# Nanobody changes against an MgtE intracellular domain-containing protein

A tyrosine sits near the end of one of the target's helices, with a phenylalanine beside it and a proline in the loop beyond. The target is a magnesium transporter MgtE intracellular domain-containing protein from Candidatus Woesebacteria, and the binder is a nanobody (VHH). All structures and binding outcomes here are predictions, not measurements.

Target sequence: MSKLFYDHLITLDNLEREISKITETPEEKEEIWQIIDEMVHHRVLGCILDRLPKEHHHQFLSLFYECPYDEKILQFIEELVEDDIEDLIKKETKVFSQEILQEIFRKG

Starting nanobody: QVQLQESGGGLVQAGGSLRLSCAASGSTFSFLDMGWYRQAPGKQRELVAHSILEGYLEYADSVKGRFTISRDNAKNTVYLQMNSLKPEDTAVYYCNAKRVTAGGEPSQYWGQGTQVTVSS

Predicted starting complex, target first:
């Protein structure tokens, strides 16, 4: 079950497979995934905050920190943002995944 | 586990300035959503400022234009520069950190607080 309102919009399966190839222990893999999870969170919040009018930022953050899995959070954002926020989140996380894959391949 | 330590509070005359500091330890600082809250005697704790991600700053209306939140990731420290202080700014100021991951539950951490007293 998703723990965040946007979890259903993101797919990191390819990145997970590539990280598993370069890590030797479950502990090492978990450490890397913690960092990736935090980076994804910041990328998604950035997408939303860039587009949500500033006067609504406090309410959004209050809803999110109160109950981060609440489906009503997306509804709240979609009523206030003209862009297709779900599509933007999908695109941003895809770009992020590609950036990390390029970094893995660059190092070797 | 995140540990927060505030400093820089004190007594100041109205119109004066103070800079509060909050040092964080125990976790990756750059991923923390940092903020300052305050609580005056007999009142509820209220938000003063948030530093949410790099570049997303939020302020209470009562402090806009007078207070500035900033971060130094190299020192794992968040600051609150308080200018043009008023007696109504008198309160205990608390540092707050929030951490949320894509698949995780939110965590919230508080410092012990630092007293700011603004005399008339």
């Amino acid at each position: 079950m998703s723990k965040l309102f946007y979890d259903h919009l993101i797919t990191l399966d390819n990145l997970e497979r590539e990280i598993s190839k370069i890590t030797e222990t479950p502990e090492e893999k978990e450490e890397i995934w913690q960092i990736i999870d935090e980076m994804v969170h910041h990328r998604v919040l950035g997408c939303i905050l860039d587009r949500l009018p500033k006067e609504h930022h406090h309410q959004f953050l209050s809803l999110f920190y109160e109950c981060p899995y609440d489906e009503k959070i997306l509804q709240f954002i979609e009523e206030l943002v003209e862009d297709d926020i779900e599509d933007l989140i999908k695109k941003e996380t895809k770009v992020f995944s590609q950036e990390i894959l390029q970094e893995i391949f660059r190092k070797g | 586990q995140v540990q927060l330590q505030e400093s820089g509070g004190g007594l100041v005359q109205a119109g004066g300035s103070l800079r509060l500091s909050c040092a964080a330890s125990g976790s990756t600082f750059s991923f923390l959503d940092m903020g300052w809250y305050r609580q005056a005697p007999g009142k509820q704790r209220e938000l003063v400022a948030h530093s949410i991600l790099e570049g997303y700053l939020e302020y209470a209306d009562s402090v806009k234009g007078r207070f500035t939140i900033s971060r130094d990731n190299a020192k794992n420290t968040v600051y609150l520069q308080m200018n043009s202080l008023k007696p109504e700014d008198t309160a205990v100021y608390y540092c707050n950190a929030k951490r949320v991951t894509a698949g995780g539950e939110p965590s919230q951490y508080w410092g012990q607080g630092t007293q700011v007293t603004v005399s008339s």

Numbering runs sequentially along each chain, without an antibody scheme. Every change is in the nanobody, and each mutant is compared with the parent sequence, meaning the best design so far. The starting nanobody has no reliably modelled position on the target.

## Isoleucine 52 to alanine

This change shortens a CDR2 side chain with no dependable contacts. The mutant may well bind less tightly than the parent sequence, by prediction. It also lacks a settled pose, so contacts cannot explain the drop.

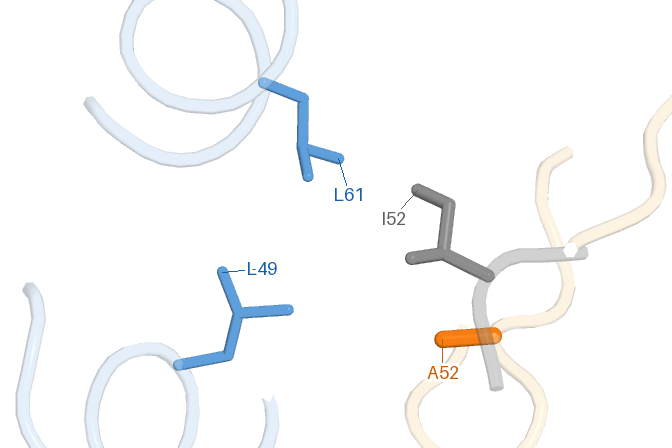
Isoleucine 52 to alanine, with the old side chain gray, the new one orange and target residues Leu49 and Leu61 blue. Dashes in these pictures mark polar contacts in a single prediction; a bond that most other predictions lack is treated as absent in the text.

## Threonine 101 to asparagine

Thr101, in CDR3, has no established partner. No effect on affinity is expected from swapping one small polar residue for another here, and the docking stays uncertain.

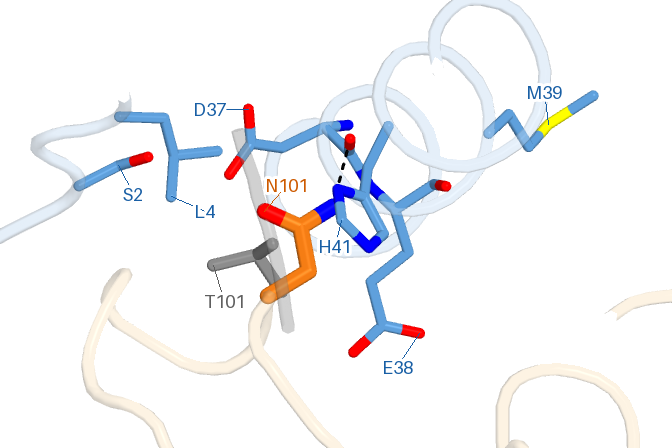
Threonine 101 to asparagine, with target residues including Asp37, Glu38 and His41.

## Threonine 101 to phenylalanine

The same threonine becomes a bulky aromatic residue. The predicted complex is about as tight as before, and the ring brings no definite pose.

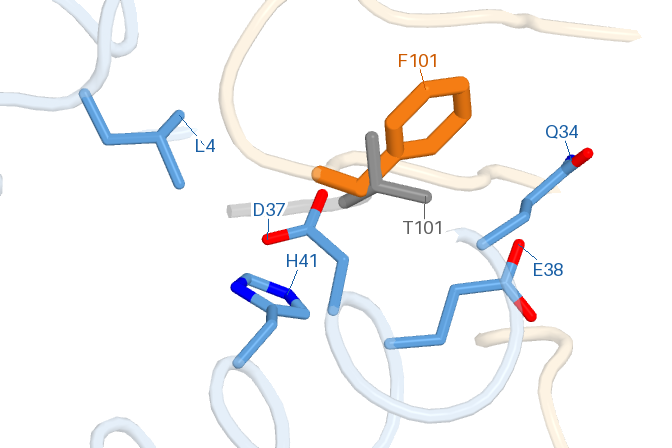
Threonine 101 to phenylalanine, with target residues including Leu4, Asp37 and His41.

## Threonine 101 to serine

Serine keeps the hydroxyl and drops the methyl group. This mutant is predicted to bind about as tightly as the parent sequence. With no variant reliably docked, little can be inferred about position 101.

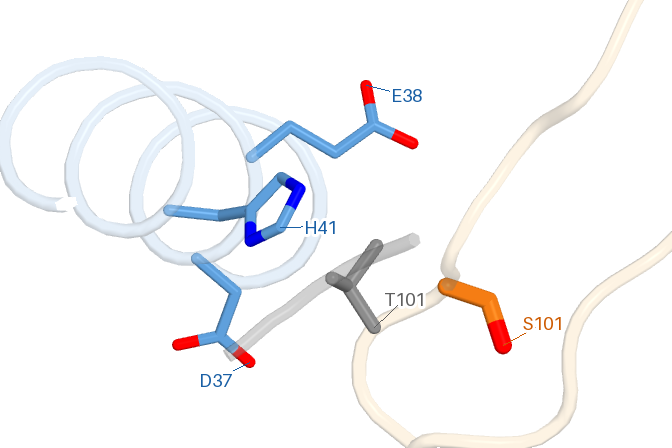
Threonine 101 to serine, with target Asp37, Glu38 and His41.

## Phenylalanine 31 to tyrosine and lysine 98 to serine

CDR1 gains a hydroxyl and CDR3 loses a positive charge, at positions without trustworthy contacts. The expected effect on affinity is detrimental. The pose remains unresolved, and neither change can be singled out.

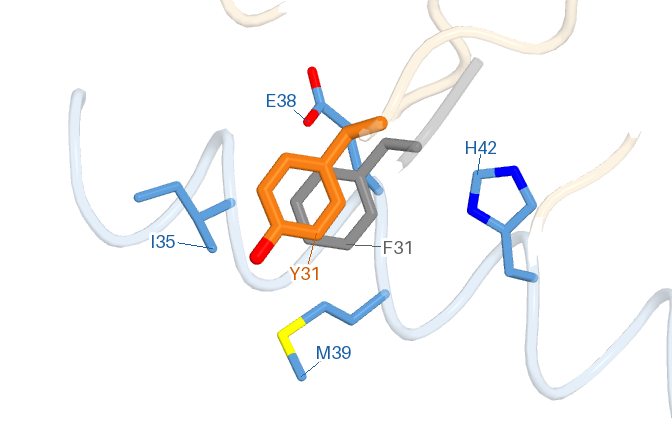
Phenylalanine 31 to tyrosine, with target Ile35, Glu38, Met39 and His42.

## Proline 106 to threonine

Pro106, in CDR3, has no assignable contacts. With threonine there, the predicted complex is much tighter, and this mutant becomes the parent sequence.

The nanobody now docks convincingly. Thr106 lies against target Tyr65 and hydrogen-bonds to its backbone. Proline cannot donate a hydrogen bond and restricts the backbone, so both the added donor and a freer loop may help.

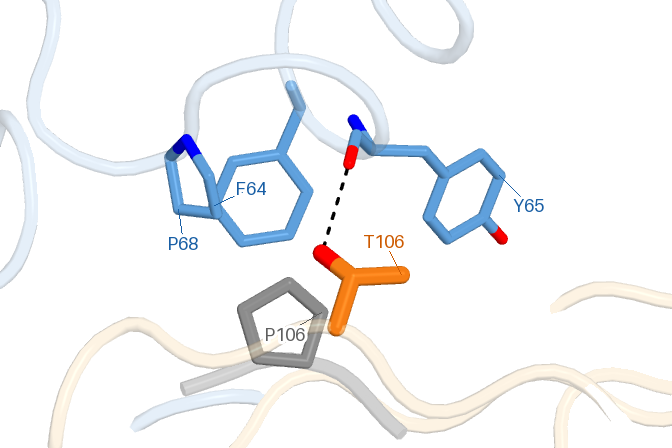
Proline 106 to threonine, with target Phe64, Tyr65 and Pro68.

## Threonine 106 to glutamate

Glutamate replaces the threonine that packs and hydrogen-bonds at target Tyr65. The mutant is predicted to bind far less tightly and is dropped. The defined pose disappears, so removing proline is apparently not enough. A longer, charged side chain probably fits poorly here, and its carboxylate cannot donate a hydrogen bond.

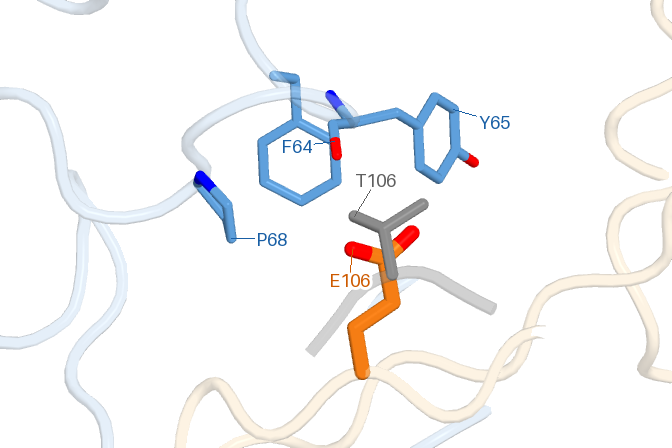
Threonine 106 to glutamate, with target Phe64, Tyr65 and Pro68.

## Isoleucine 52 to alanine and lysine 98 to phenylalanine

In the parent sequence, Ile52 touches target Leu61 and Lys98 lies against target Tyr65. The predicted effect on affinity is beneficial, and both changes are carried forward.

The nanobody shifts. Ala52 meets target Tyr65, while Phe98 nestles among target His41, Phe64, Tyr65 and Pro68. Nanobody Asp33 gains hydrogen bonds to target His41 and His42, while bonds to the backbone of target Gly46 and His58 are lost. A phenyl ring plausibly suits this cluster of rings better than lysine does, but credit belongs to the pair: Ala52 was tested alone only in the undocked starting design.

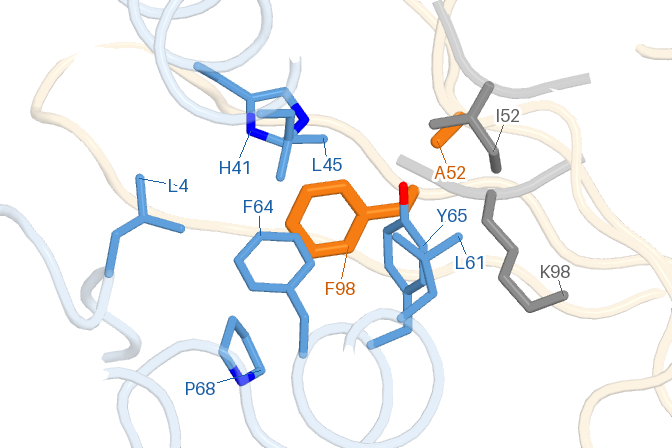
Lysine 98 to phenylalanine and isoleucine 52 to alanine, with target residues including His41, Leu61, Phe64, Tyr65 and Pro68.

## Alanine 52 to glycine

Ala52 rests on target Tyr65. When its methyl group is removed, the modelled complex is much weaker, so alanine stays. Gly52 makes no lasting contact, and nanobody Tyr56 loses its hydrogen bond to target Asp50, though it now touches target Leu61. The methyl probably fills a small gap, and glycine may also loosen CDR2.

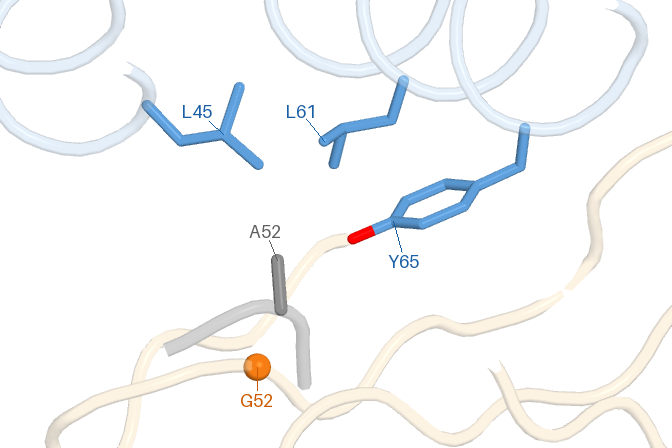
Alanine 52 to glycine, with target Leu45, Leu61 and Tyr65.

## Valine 100 to leucine

Val100, in CDR3, contacts target Leu4, Asp37 and His41. The leucine mutant is predicted to bind less tightly and is not kept. Leu100 retains those partners and adds a backbone hydrogen bond to target Gln34. However, nanobody Asp33 and Thr106 stop packing against target His41 and Leu4, respectively, suggesting that the larger side chain crowds its neighbors.

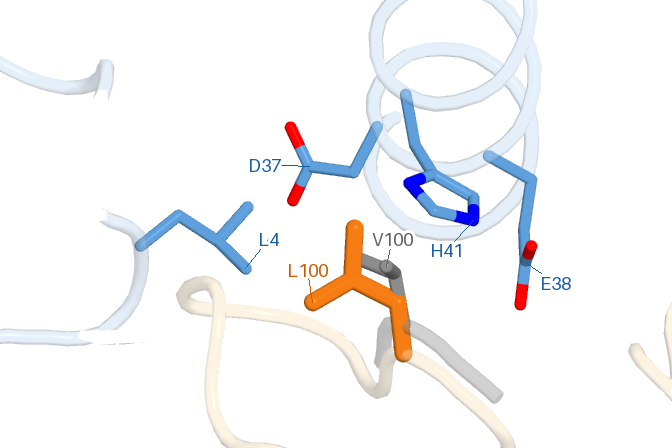
Valine 100 to leucine, with target Leu4, Asp37, Glu38 and His41.

## Phenylalanine 31 to asparagine and phenylalanine 98 to leucine

Phe31 touches target Ile35 and Glu38, and Phe98 occupies the ring cluster around target Tyr65. The expected effect on affinity is strongly detrimental, so both phenylalanines stay. The mutant no longer docks reliably. Lost aromatic packing is a likely cause, though either change could be responsible.

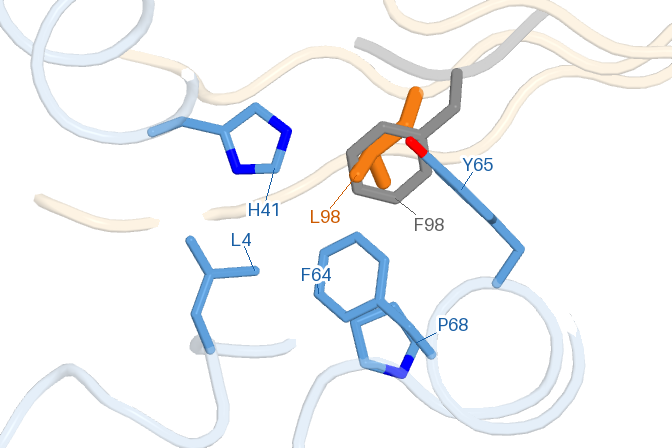
Phenylalanine 98 to leucine, with target residues including His41, Phe64, Tyr65 and Pro68.

## Tyrosine 56 to glycine and glycine 103 to asparagine

Tyr56, in CDR2, lies against target Leu49 and Asp50 and hydrogen-bonds to the latter. Gly103, in CDR3, bonds to target Asp37 through its backbone. With both changes, the predicted complex is much weaker, and the pair is discarded.

Gly56 has no stable contact, and Asn103 only grazes target Lys3 and Asp37. Nanobody His50 gains a hydrogen bond to target Tyr65, which apparently cannot offset two lost attachments. Their separate costs are unknown.

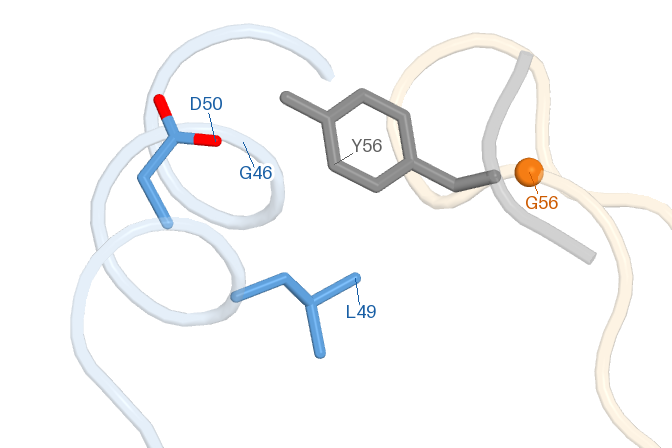
Tyrosine 56 to glycine, with target Gly46, Leu49 and Asp50.

## Alanine 102 to serine

Ala102, in CDR3, touches target Gln34. The serine mutant may well bind as tightly as the parent sequence, by prediction, and alanine stays. Ser102 adds a hydrogen bond to target Glu30, and nanobody Glu105 forms a salt bridge with target Lys3. These polar contacts may do little more than replace interactions with water.

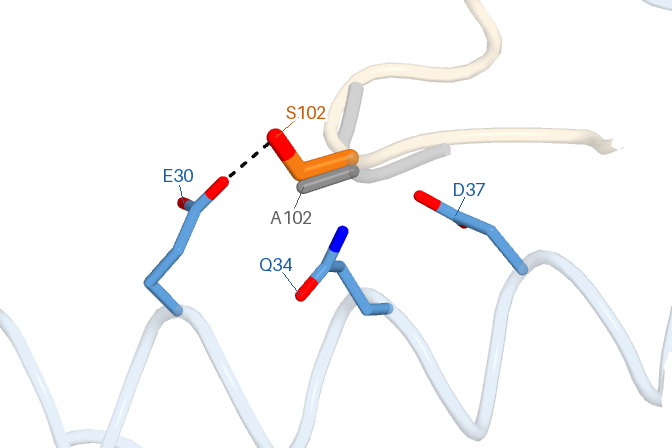
Alanine 102 to serine, with target Glu30, Gln34 and Asp37.

## Aspartate 33 to glutamate and glutamine 108 to glutamate

Asp33, in CDR1, hydrogen-bonds to target His41, His42 and Tyr65. Gln108, in CDR3, bonds to the backbone of that tyrosine. The computed effect on affinity is severely detrimental, and neither change is kept. No dependable pose remains. Glu33 may be too long for the network, and Glu108 lacks glutamine's amide donor; either could account for the loss.

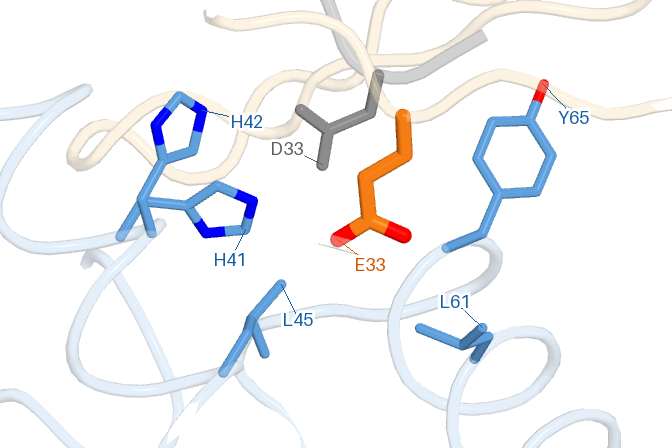
Aspartate 33 to glutamate, with target residues including His41, His42 and Tyr65.

## Arginine 99 to glycine

Arg99, in CDR3, forms a salt bridge with target Glu38. When glycine is introduced, the predicted complex is tighter, and this mutant becomes the parent sequence.

Gly99 has no consistent target contact. Instead, nanobody Ser30 hydrogen-bonds to target Glu38 through both backbone and side chain, and nanobody Phe29 packs there in place of Phe31. Removing the long arginine may let CDR1 settle against the helix, outweighing the salt bridge.

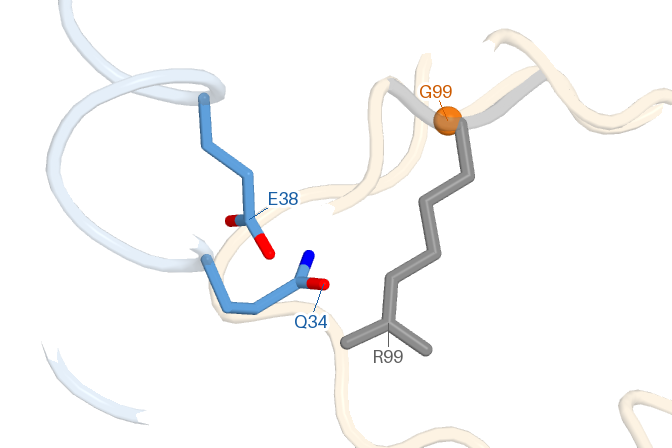
Arginine 99 to glycine, with target Gln34 and Glu38.

## Aspartate 33 to threonine

Asp33 still bonds to target His41, His42 and Tyr65. The threonine mutant is predicted to bind far less tightly and is set aside. The pose moves, leaving Thr33 just brushing target Leu61. Nanobody Leu32 reaches target Leu45 and Phe64, but nanobody Ser30 loses its bonds to target Glu38. This single change suggests that aspartate's short carboxylate holds CDR1 in place.

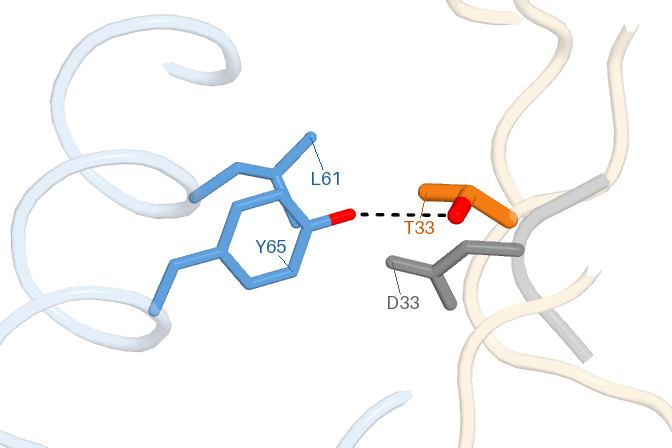
Aspartate 33 to threonine, with the old binder laid onto the new pose and target Leu61 and Tyr65 drawn.

## What the target wants from a binder

The best design carries isoleucine 52 to alanine, lysine 98 to phenylalanine, arginine 99 to glycine and proline 106 to threonine. It has a confidently modelled interface and is predicted to bind far better than the start.

Final nanobody: QVQLQESGGGLVQAGGSLRLSCAASGSTFSFLDMGWYRQAPGKQRELVAHSALEGYLEYADSVKGRFTISRDNAKNTVYLQMNSLKPEDTAVYYCNAFGVTAGGETSQYWGQGTQVTVSS

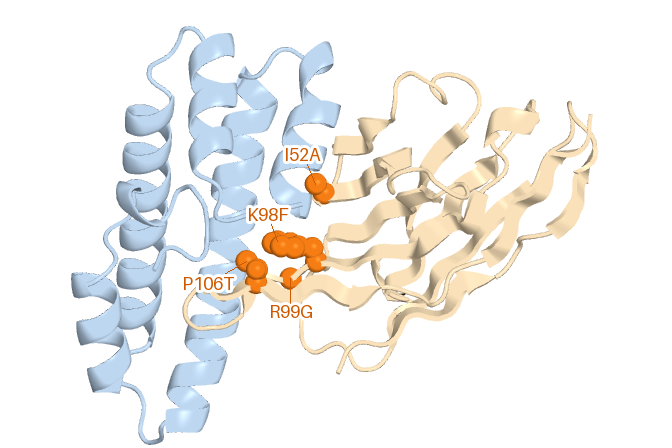
The final complex, with the target pale blue, the nanobody pale orange and the changed side chains as orange spheres.

The predictions favor surrounding target Tyr65. Nanobody position 33 suits aspartate, which also bonds to target His41 and His42, and position 52 suits alanine in this pose. Phe98 packs into the ring cluster and Gln108 bonds to the tyrosine's backbone, though neither was tested alone. Position 106 favors a small, uncharged threonine, which ends up against target Leu4 and Pro68.

Around this center, the models favor compact nanobody residues: valine at 100, and glycine at 99, which seems to let CDR1 reach target Glu38. Nanobody Tyr56 and Gly103, tested only together, attach to target Asp50 and Asp37.

The predictions argue against proline or glutamate at 106, glycine at 52, leucine at 100 and threonine at 33. They also caution against adding hydrogen bonds or salt bridges for their own sake, since the fit of neighboring loops can matter more.